The target is a 3D domain-containing protein from Verrucomicrobiota.

Target sequence: MKLRVARLVTCATLSILFVGCAGRSLPEYEDPLPRSQFMVVRTTAYTHTESDHRPYRNSSAAGTTLDSGPVRSAAADWARWPAGTIFLILATGRLYQVDDYGWALSGRNTIDLYCPSSAEMNDWGVRRVTIQILKWGDPWKSYRILRPRREYAHVRRMLDEIHNFY

Starting nanobody, numbered sequentially along the chain: QVQLVESGGGLVRTGGSLRLSCAASGSDSEDLLYKWYRQAPGLQREWIATIDPLNSVVYASSVEGRFTGSRENEETVYLYLNNLEPEDTAVYYCEVVDLDTLKSYWGQGTQVTVSS

Predicted structure:
């Protein structure tokens, strides 16, 4: 974050990183789904080689390794599904733990599902599925993990929502 | 160390029924989730049912309406196989997932054979 042109960026914030593209707007906000054991959610898929996850290549945001074991990684808005949330996709019987987040997921009712290969990812596409929540994550543990990254707008939105929801 | 034993397989005629059992031992967790799979020779393992810690059961579409899962207790689940067809012939496996550790354990399987 260079400020040598800071005087020309009069509408911009200092500093911050902006990173991630300070000019990039957050996704359109969706009203949260009611908390329920069963939810119909929009899902997408990702794999460890996608550019959206390159900064986290070997670790999720919760500090776990991206994993295709018996419980796979998933990314979501942590105000809606706190880190550590475990869910089942009813159509496939697959188990997931929310252990990551991302810009495109902030303020959205979308869960991004880890797939171990590009072929599985492309086959999944975008679809709505029924999930069963088996265990809710801790929103205040999620808050603690997010707080050091509050310079990012998508993280601030999640932090604000955790305060409002919990 | 969790140990899993499946039992109840056998030979049955088309239209028959079997009850499979899956018994787990050695777990300290109360949050155990059980999954049933089957694998026919030369095919990939197929998920068929999940029994969660609260006794909710979810089925694959291939078996819904014919198979019924239930939990007797924290350490024992059943799978009732009804209206069996030759295509249901497979080794049936149980997996237990400890939702606290996110580790899973597998049994060695039980053979189900459905004759015409």

Every structure and binding effect here comes from computational prediction, not from measurement.

## Candidate 1: K35Q/V58W/L102M

The binder's K35 hydrogen-bonds to the backbone of target G93, its V58 rests against target L88 and L90, and its L102 meets target V71. Replacing all three is predicted to be very damaging, and the complex can no longer be modelled reliably. Glutamine may fall short of the backbone, or tryptophan may be too bulky, but the effects cannot be separated.

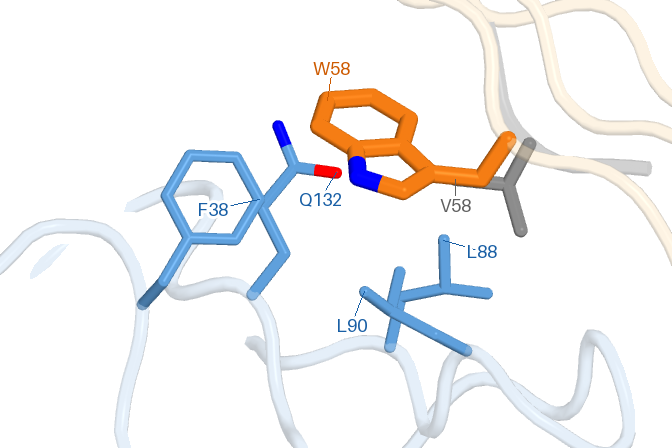
V58W near target F38, L88, L90 and Q132, with the old side chain gray, the new one orange and target residues blue. Here and below, any dashes link polar atoms that lie close in one sampled model; the discussion ignores those that don't recur across predictions.

## Candidate 2: L33I/D52K/L99P

In the nanobody, L33 lies against target L95 and L134, D52 hydrogen-bonds to target Q132, and L99 grazes target I86, L134 and K135. This candidate ranks far lower than the start, with no dependable binding geometry. Lysine reverses a charge, and proline may distort CDR3.

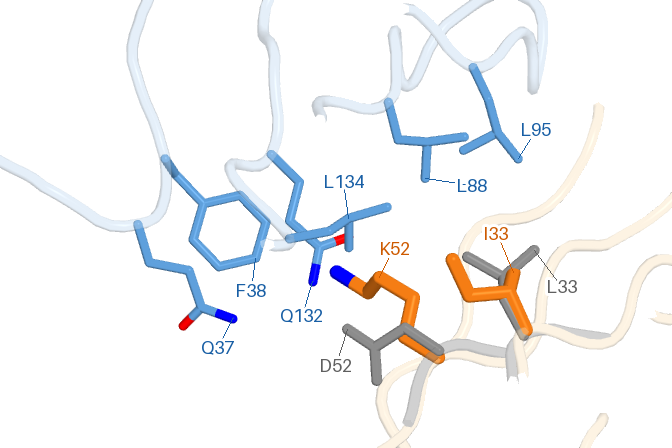
D52K and L33I, overlaid on the earlier pose near target L88, L95, Q132 and L134.

## Candidate 3: D28L/S56Q/V58Y

Binder D28 has no lasting target contact, S56 only brushes target F38 and Q132, and V58 covers target L88 and L90. The combination is computed to be highly favorable and becomes the running best.

Y58 keeps both leucine contacts and adds a hydrogen bond to target Q132. Elsewhere, binder W47 gains contact with target A91, and binder L99 forms a backbone hydrogen bond to target K135. Since L28 and Q56 make no consistent contacts, tyrosine is the likeliest contributor: its ring suits a hydrophobic patch, and its hydroxyl suits the polar edge.

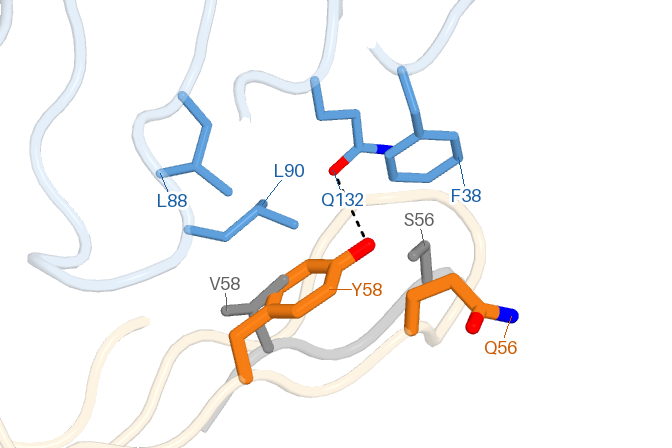
V58Y and S56Q beside target F38, L88, L90 and Q132.

## Candidate 4: D31Y/Y58D/S104E

Along with the binder's new Y58, this candidate changes D31, which forms a salt bridge with target K135, and S104, which sits against target P70. It is expected to hurt badly, and no credible complex emerges. Aspartate at 58 would put a charge against the target's leucines, a plausible cost.

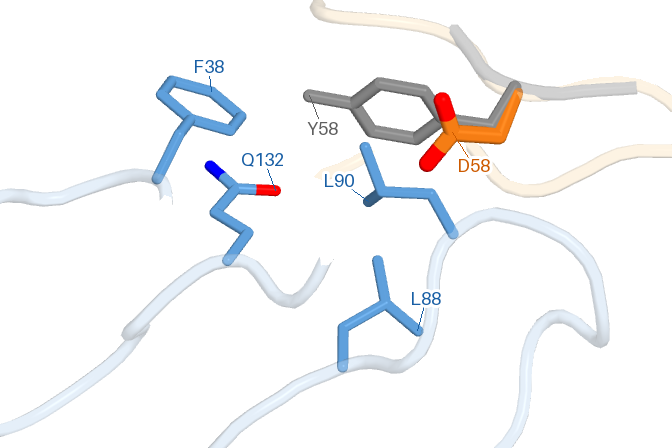
Y58D, placed on the earlier pose near target L88, L90 and Q132.

## Candidate 5: D52E/Y58M/L102I

Binder D52 and Y58 both hydrogen-bond to target Q132, while binder L102 now touches target V71 and I86. The candidate falls far below the running best in the ranking, and its placement is uncertain. Glutamate and isoleucine keep the original chemistry but change reach or shape, and methionine cannot stand in for a hydroxyl.

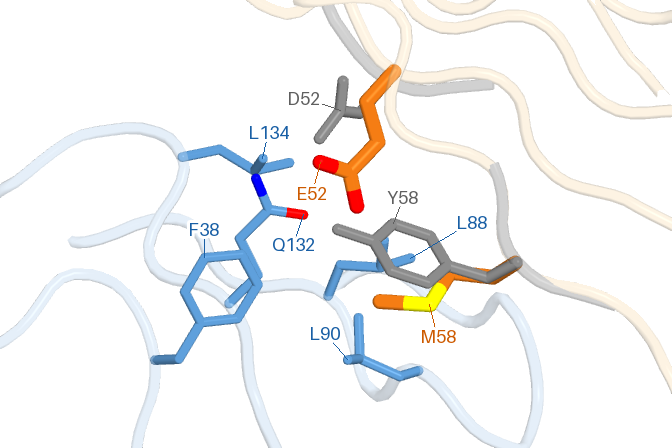
Y58M and D52E, superimposed on the earlier pose by target L88, L90 and Q132.

## Candidate 6: D31T/Y58S/S104R

The binder residues facing target K135 (D31), the leucine patch (Y58) and P70 (S104) change together again. The result is computed to be strongly unfavorable, without a trustworthy pose. Serine has a hydroxyl, but is probably too short to reach target Q132 or cover the leucines.

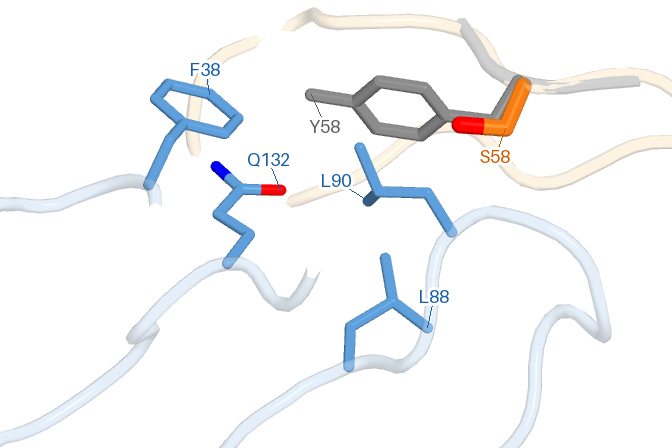
Y58S, set on the earlier pose near target L88, L90 and Q132.

## Candidate 7: D31P/D52L/L102G

These substitutions replace the binder's partners for target K135 (D31), Q132 (D52), and V71 and I86 (L102). The candidate ranks much lower and finds no settled position on the target. Glycine would leave a hydrophobic surface uncovered, while proline may disturb CDR1.

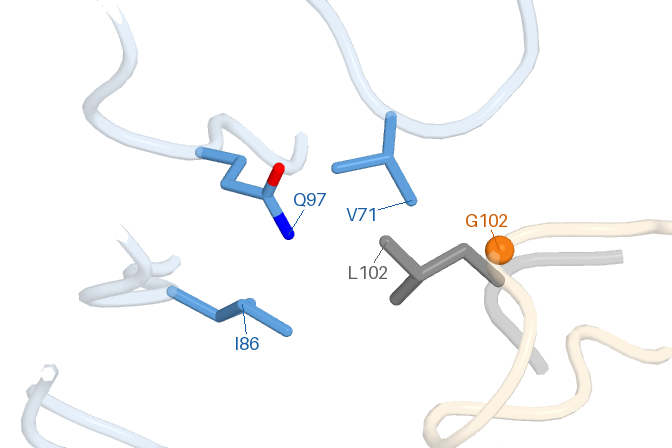
L102G next to target V71, I86 and Q97.

## Candidate 8: D52G/Y58R/D100Q

Binder D52 and Y58 share target Q132, and binder D100 forms a salt bridge with target K135. Changing them is predicted to do severe damage, leaving the interface unresolved. Losing both partners of Q132 while bringing a charge to the leucine patch may be responsible.

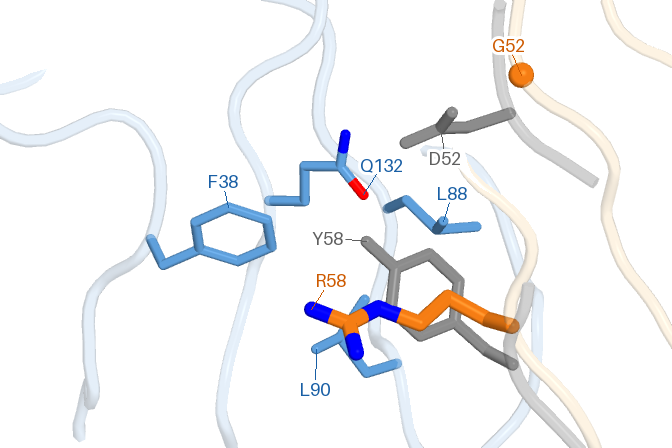
Y58R and D52G around target F38, L88, L90 and Q132.

## Candidate 9: D31H/K35R/V57A

Binder D31 pairs with target K135, K35 bonds to the backbone of target G93, and V57 has no persistent contact. This set is predicted to be advantageous and becomes the running best.

R35 hydrogen-bonds to the backbones of both target P70 and G93, probably because arginine's broad guanidinium group can span neighboring carbonyls. H31 and A57 make no regular contacts. The salt bridges from binder D31 and D100 to target K135 disappear, as does binder L99's backbone bond to it, so that lysine appears dispensable. Arginine is the natural explanation for the gain, though it is not tested alone.

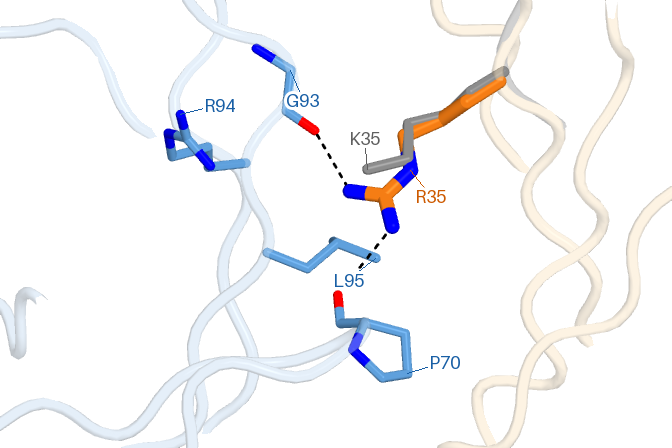
K35R beside target P70, G93, R94 and L95.

## Candidate 10: Y58N/L99Y/S104F

In the running best, Y58 engages target L88, L90 and Q132, L99 leans on target L134, and S104 meets target P70. The new candidate ranks far lower.

N58 keeps only target L90. Y99 still touches target L134, F104 spreads across target P70, V71 and L95, and binder D100 regains its salt bridge to target K135. These additions apparently cannot make up for the losses at 58, although the new rings could carry costs of their own.

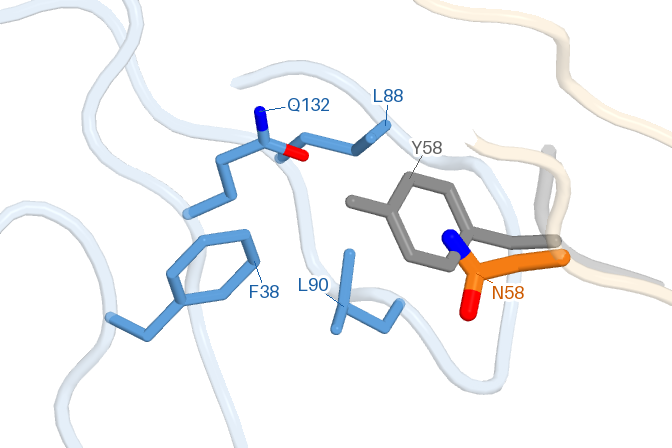
Y58N near target F38, L88, L90 and Q132.

## Candidate 11: D52Q/E95V/L99F

The binder's D52 bonds to target Q132, its E95 just skims target P70, and its L99 contacts target L134. The substitutions are expected to hurt greatly, and the model offers no reliable arrangement. Longer or bulkier side chains at 52 and 99 might fit poorly, but there are no contacts to confirm this.

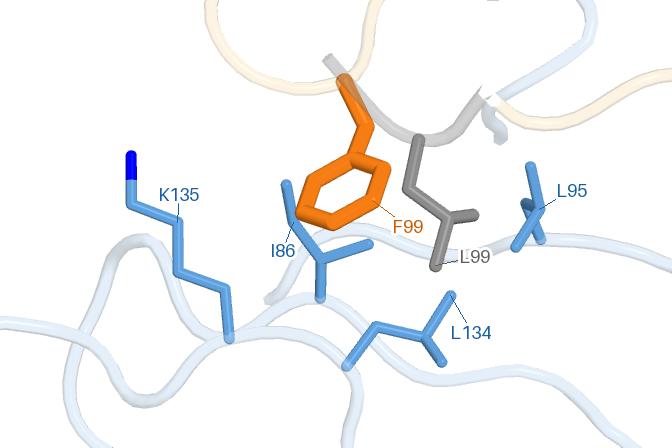
L99F among target I86, L95, L134 and K135.

## Candidate 12: R35K/L102H/S104G

Binder R35 holds the target backbone at P70 and G93, L102 covers target V71 and I86, and S104 adjoins target P70. This trio is computed to be very unfavorable, with no convincing complex. Lysine supported an interface in the starting design, so it seems an incomplete explanation. A polar histidine against hydrophobic side chains may add to the cost.

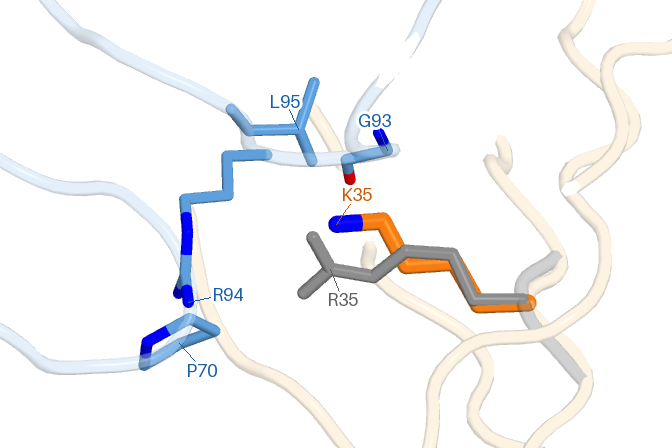
R35K, overlaid on the earlier pose by target P70, G93, R94 and L95.

## Candidate 13: R35M/T50V/V97R

Here the backbone-binding R35 changes along with binder T50, which touches target L88, and binder V97, which touches target L95. The predicted damage is large, and the nanobody has no well-defined placement. Methionine cannot donate arginine's hydrogen bonds, and R97 would bring a long, charged group to a hydrophobic contact.

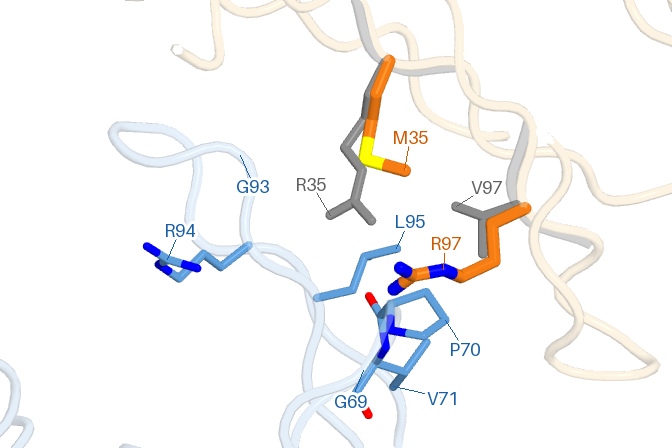
V97R and R35M, placed on the earlier pose near target P70, V71, G93 and L95.

## Candidate 14: L33W/R35Y/L102Q

Binder L33 rests on target L95, R35 bonds to the target backbone, and L102 lies over target V71 and I86. The candidate ranks well below the running best, by a wide margin and without a dependable pose. Large rings at 33 and 35 may crowd the interface, and glutamine is a poor chemical match for valine and isoleucine.

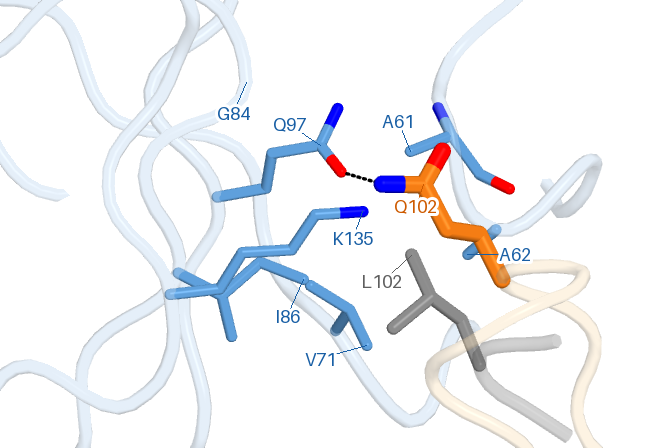
L102Q near target V71, I86 and Q97.

## Candidate 15: L33Y/L99Y/L102Y

Tyrosine replaces the binder leucines that meet target L95 (L33), L134 (L99), and V71 and I86 (L102). The change is expected to hurt substantially, and no binding mode is predicted with confidence. These sites may collectively lack the room, or the polar partners, that suit tyrosine at 58.

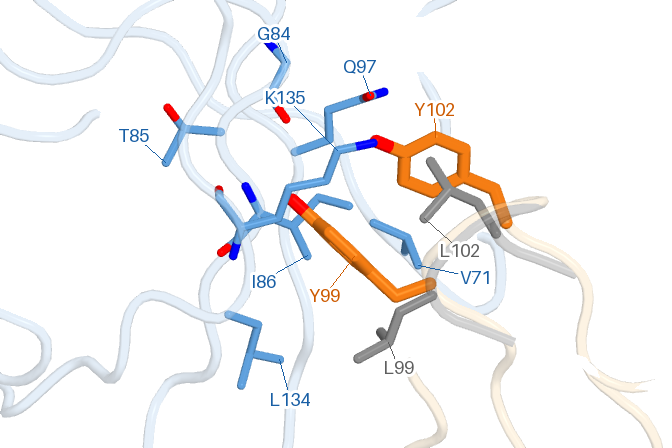
L102Y and L99Y, superimposed on the earlier pose by target V71, I86, L134 and K135.

## Candidate 16: L33R/R35K/S104R

Binder L33 and S104 contact target L95 and P70 respectively, and R35 bonds to the nearby target backbone. This candidate is computed to be far less favorable, and its geometry is unreliable. Added positive charges against nonpolar residues are a likely burden, and lysine may give up the bond to target P70.

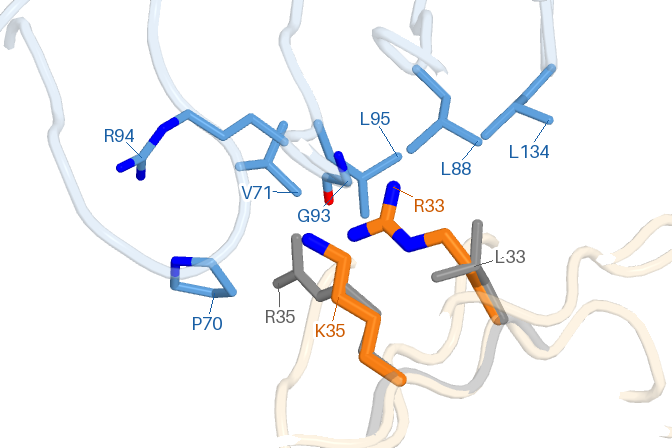
R35K and L33R, set on the earlier pose near target P70, G93, L95 and L134.

## Candidate 17: Y58F/L99I/L102F

Binder Y58 joins target L88, L90 and Q132, L99 meets target L134, and L102 meets target V71 and I86. Though chemically mild, the substitutions rank far lower.

F58 keeps the leucines and adds target F38, but loses the hydrogen bond to Q132. I99 shifts to target I86 and L95, F102 extends to target Q97, and binder V97 picks up target P70. Broader packing does not rescue the design, which suggests that the tyrosine hydroxyl matters, although the CDR3 changes could also be responsible.

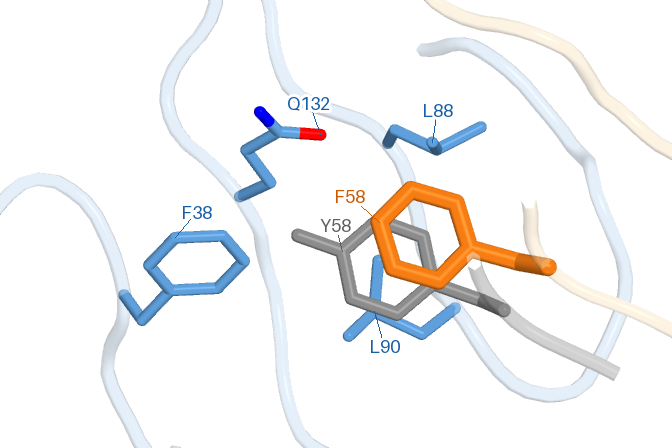
Y58F beside target F38, L88, L90 and Q132.

## Candidate 18: L33V/D52T/S104G

The binder's L33 touches target L95, D52 hydrogen-bonds to target Q132, and S104 lies against target P70. This combination is expected to help and becomes the running best.

V33 keeps target L95, while T52 only grazes target L88, Q132 and L134, and G104 hardly meets target P70. Binder Q56 now hydrogen-bonds to target Q132, and binder V97 gains target P70. The compact side chains may let their neighbors settle closer, though no single substitution can be credited. S104G also appears in candidate 12, so it is evidently compatible with a good predicted interface without guaranteeing one.

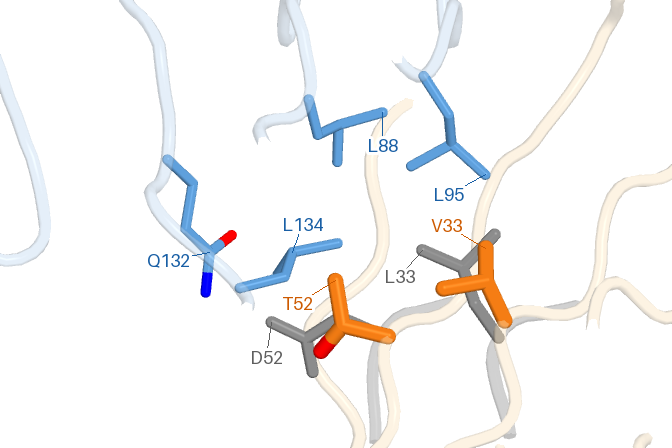
L33V and D52T near target L88, L95, Q132 and L134.

## What the predictions favor

The best design overall is candidate 18, which ranks far higher than the start and has a confidently predicted interface. It carries D28L/S56Q/V58Y, D31H/K35R/V57A and L33V/D52T/S104G.

Final sequence: QVQLVESGGGLVRTGGSLRLSCAASGSLSEHLVYRWYRQAPGLQREWIATITPLNQAYYASSVEGRFTGSRENEETVYLYLNNLEPEDTAVYYCEVVDLDTLKGYWGQGTQVTVSS

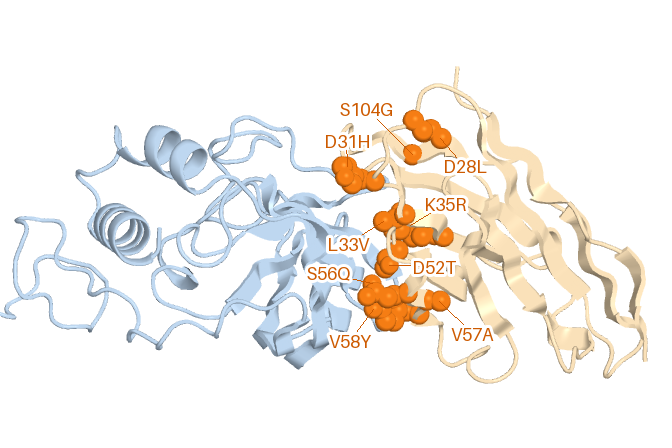
The whole final complex, with the target pale blue, the binder pale orange and side chains that differ from the start as orange spheres.

The predictions favor hydrophobic coverage with well-placed hydrogen bonds. At binder position 58 they prefer tyrosine, which covers target L88 and L90 while bonding to target Q132, joined there by binder Q56. At binder position 35 they prefer arginine, which reaches the target backbone at P70 and G93.

Around these, modest aliphatic side chains suit the surface: binder V33 and V97 on target L95, L99 on target I86 and L134, and L102 on target V71 and I86. Binder W47 covers the target's A91–G93 stretch, and T50 meets target L88. Compact residues are accepted at binder positions 52 and 104, and salt bridges to target K135 appear unnecessary.

Every candidate that replaces Y58, R35 or L102 ranks far lower, as does each that puts an aromatic ring at binder position 33 or 99. Because substitutions always come in groups, these are patterns rather than isolated effects. They argue for keeping those anchors and avoiding extra bulk or charge against the target's hydrophobic patches.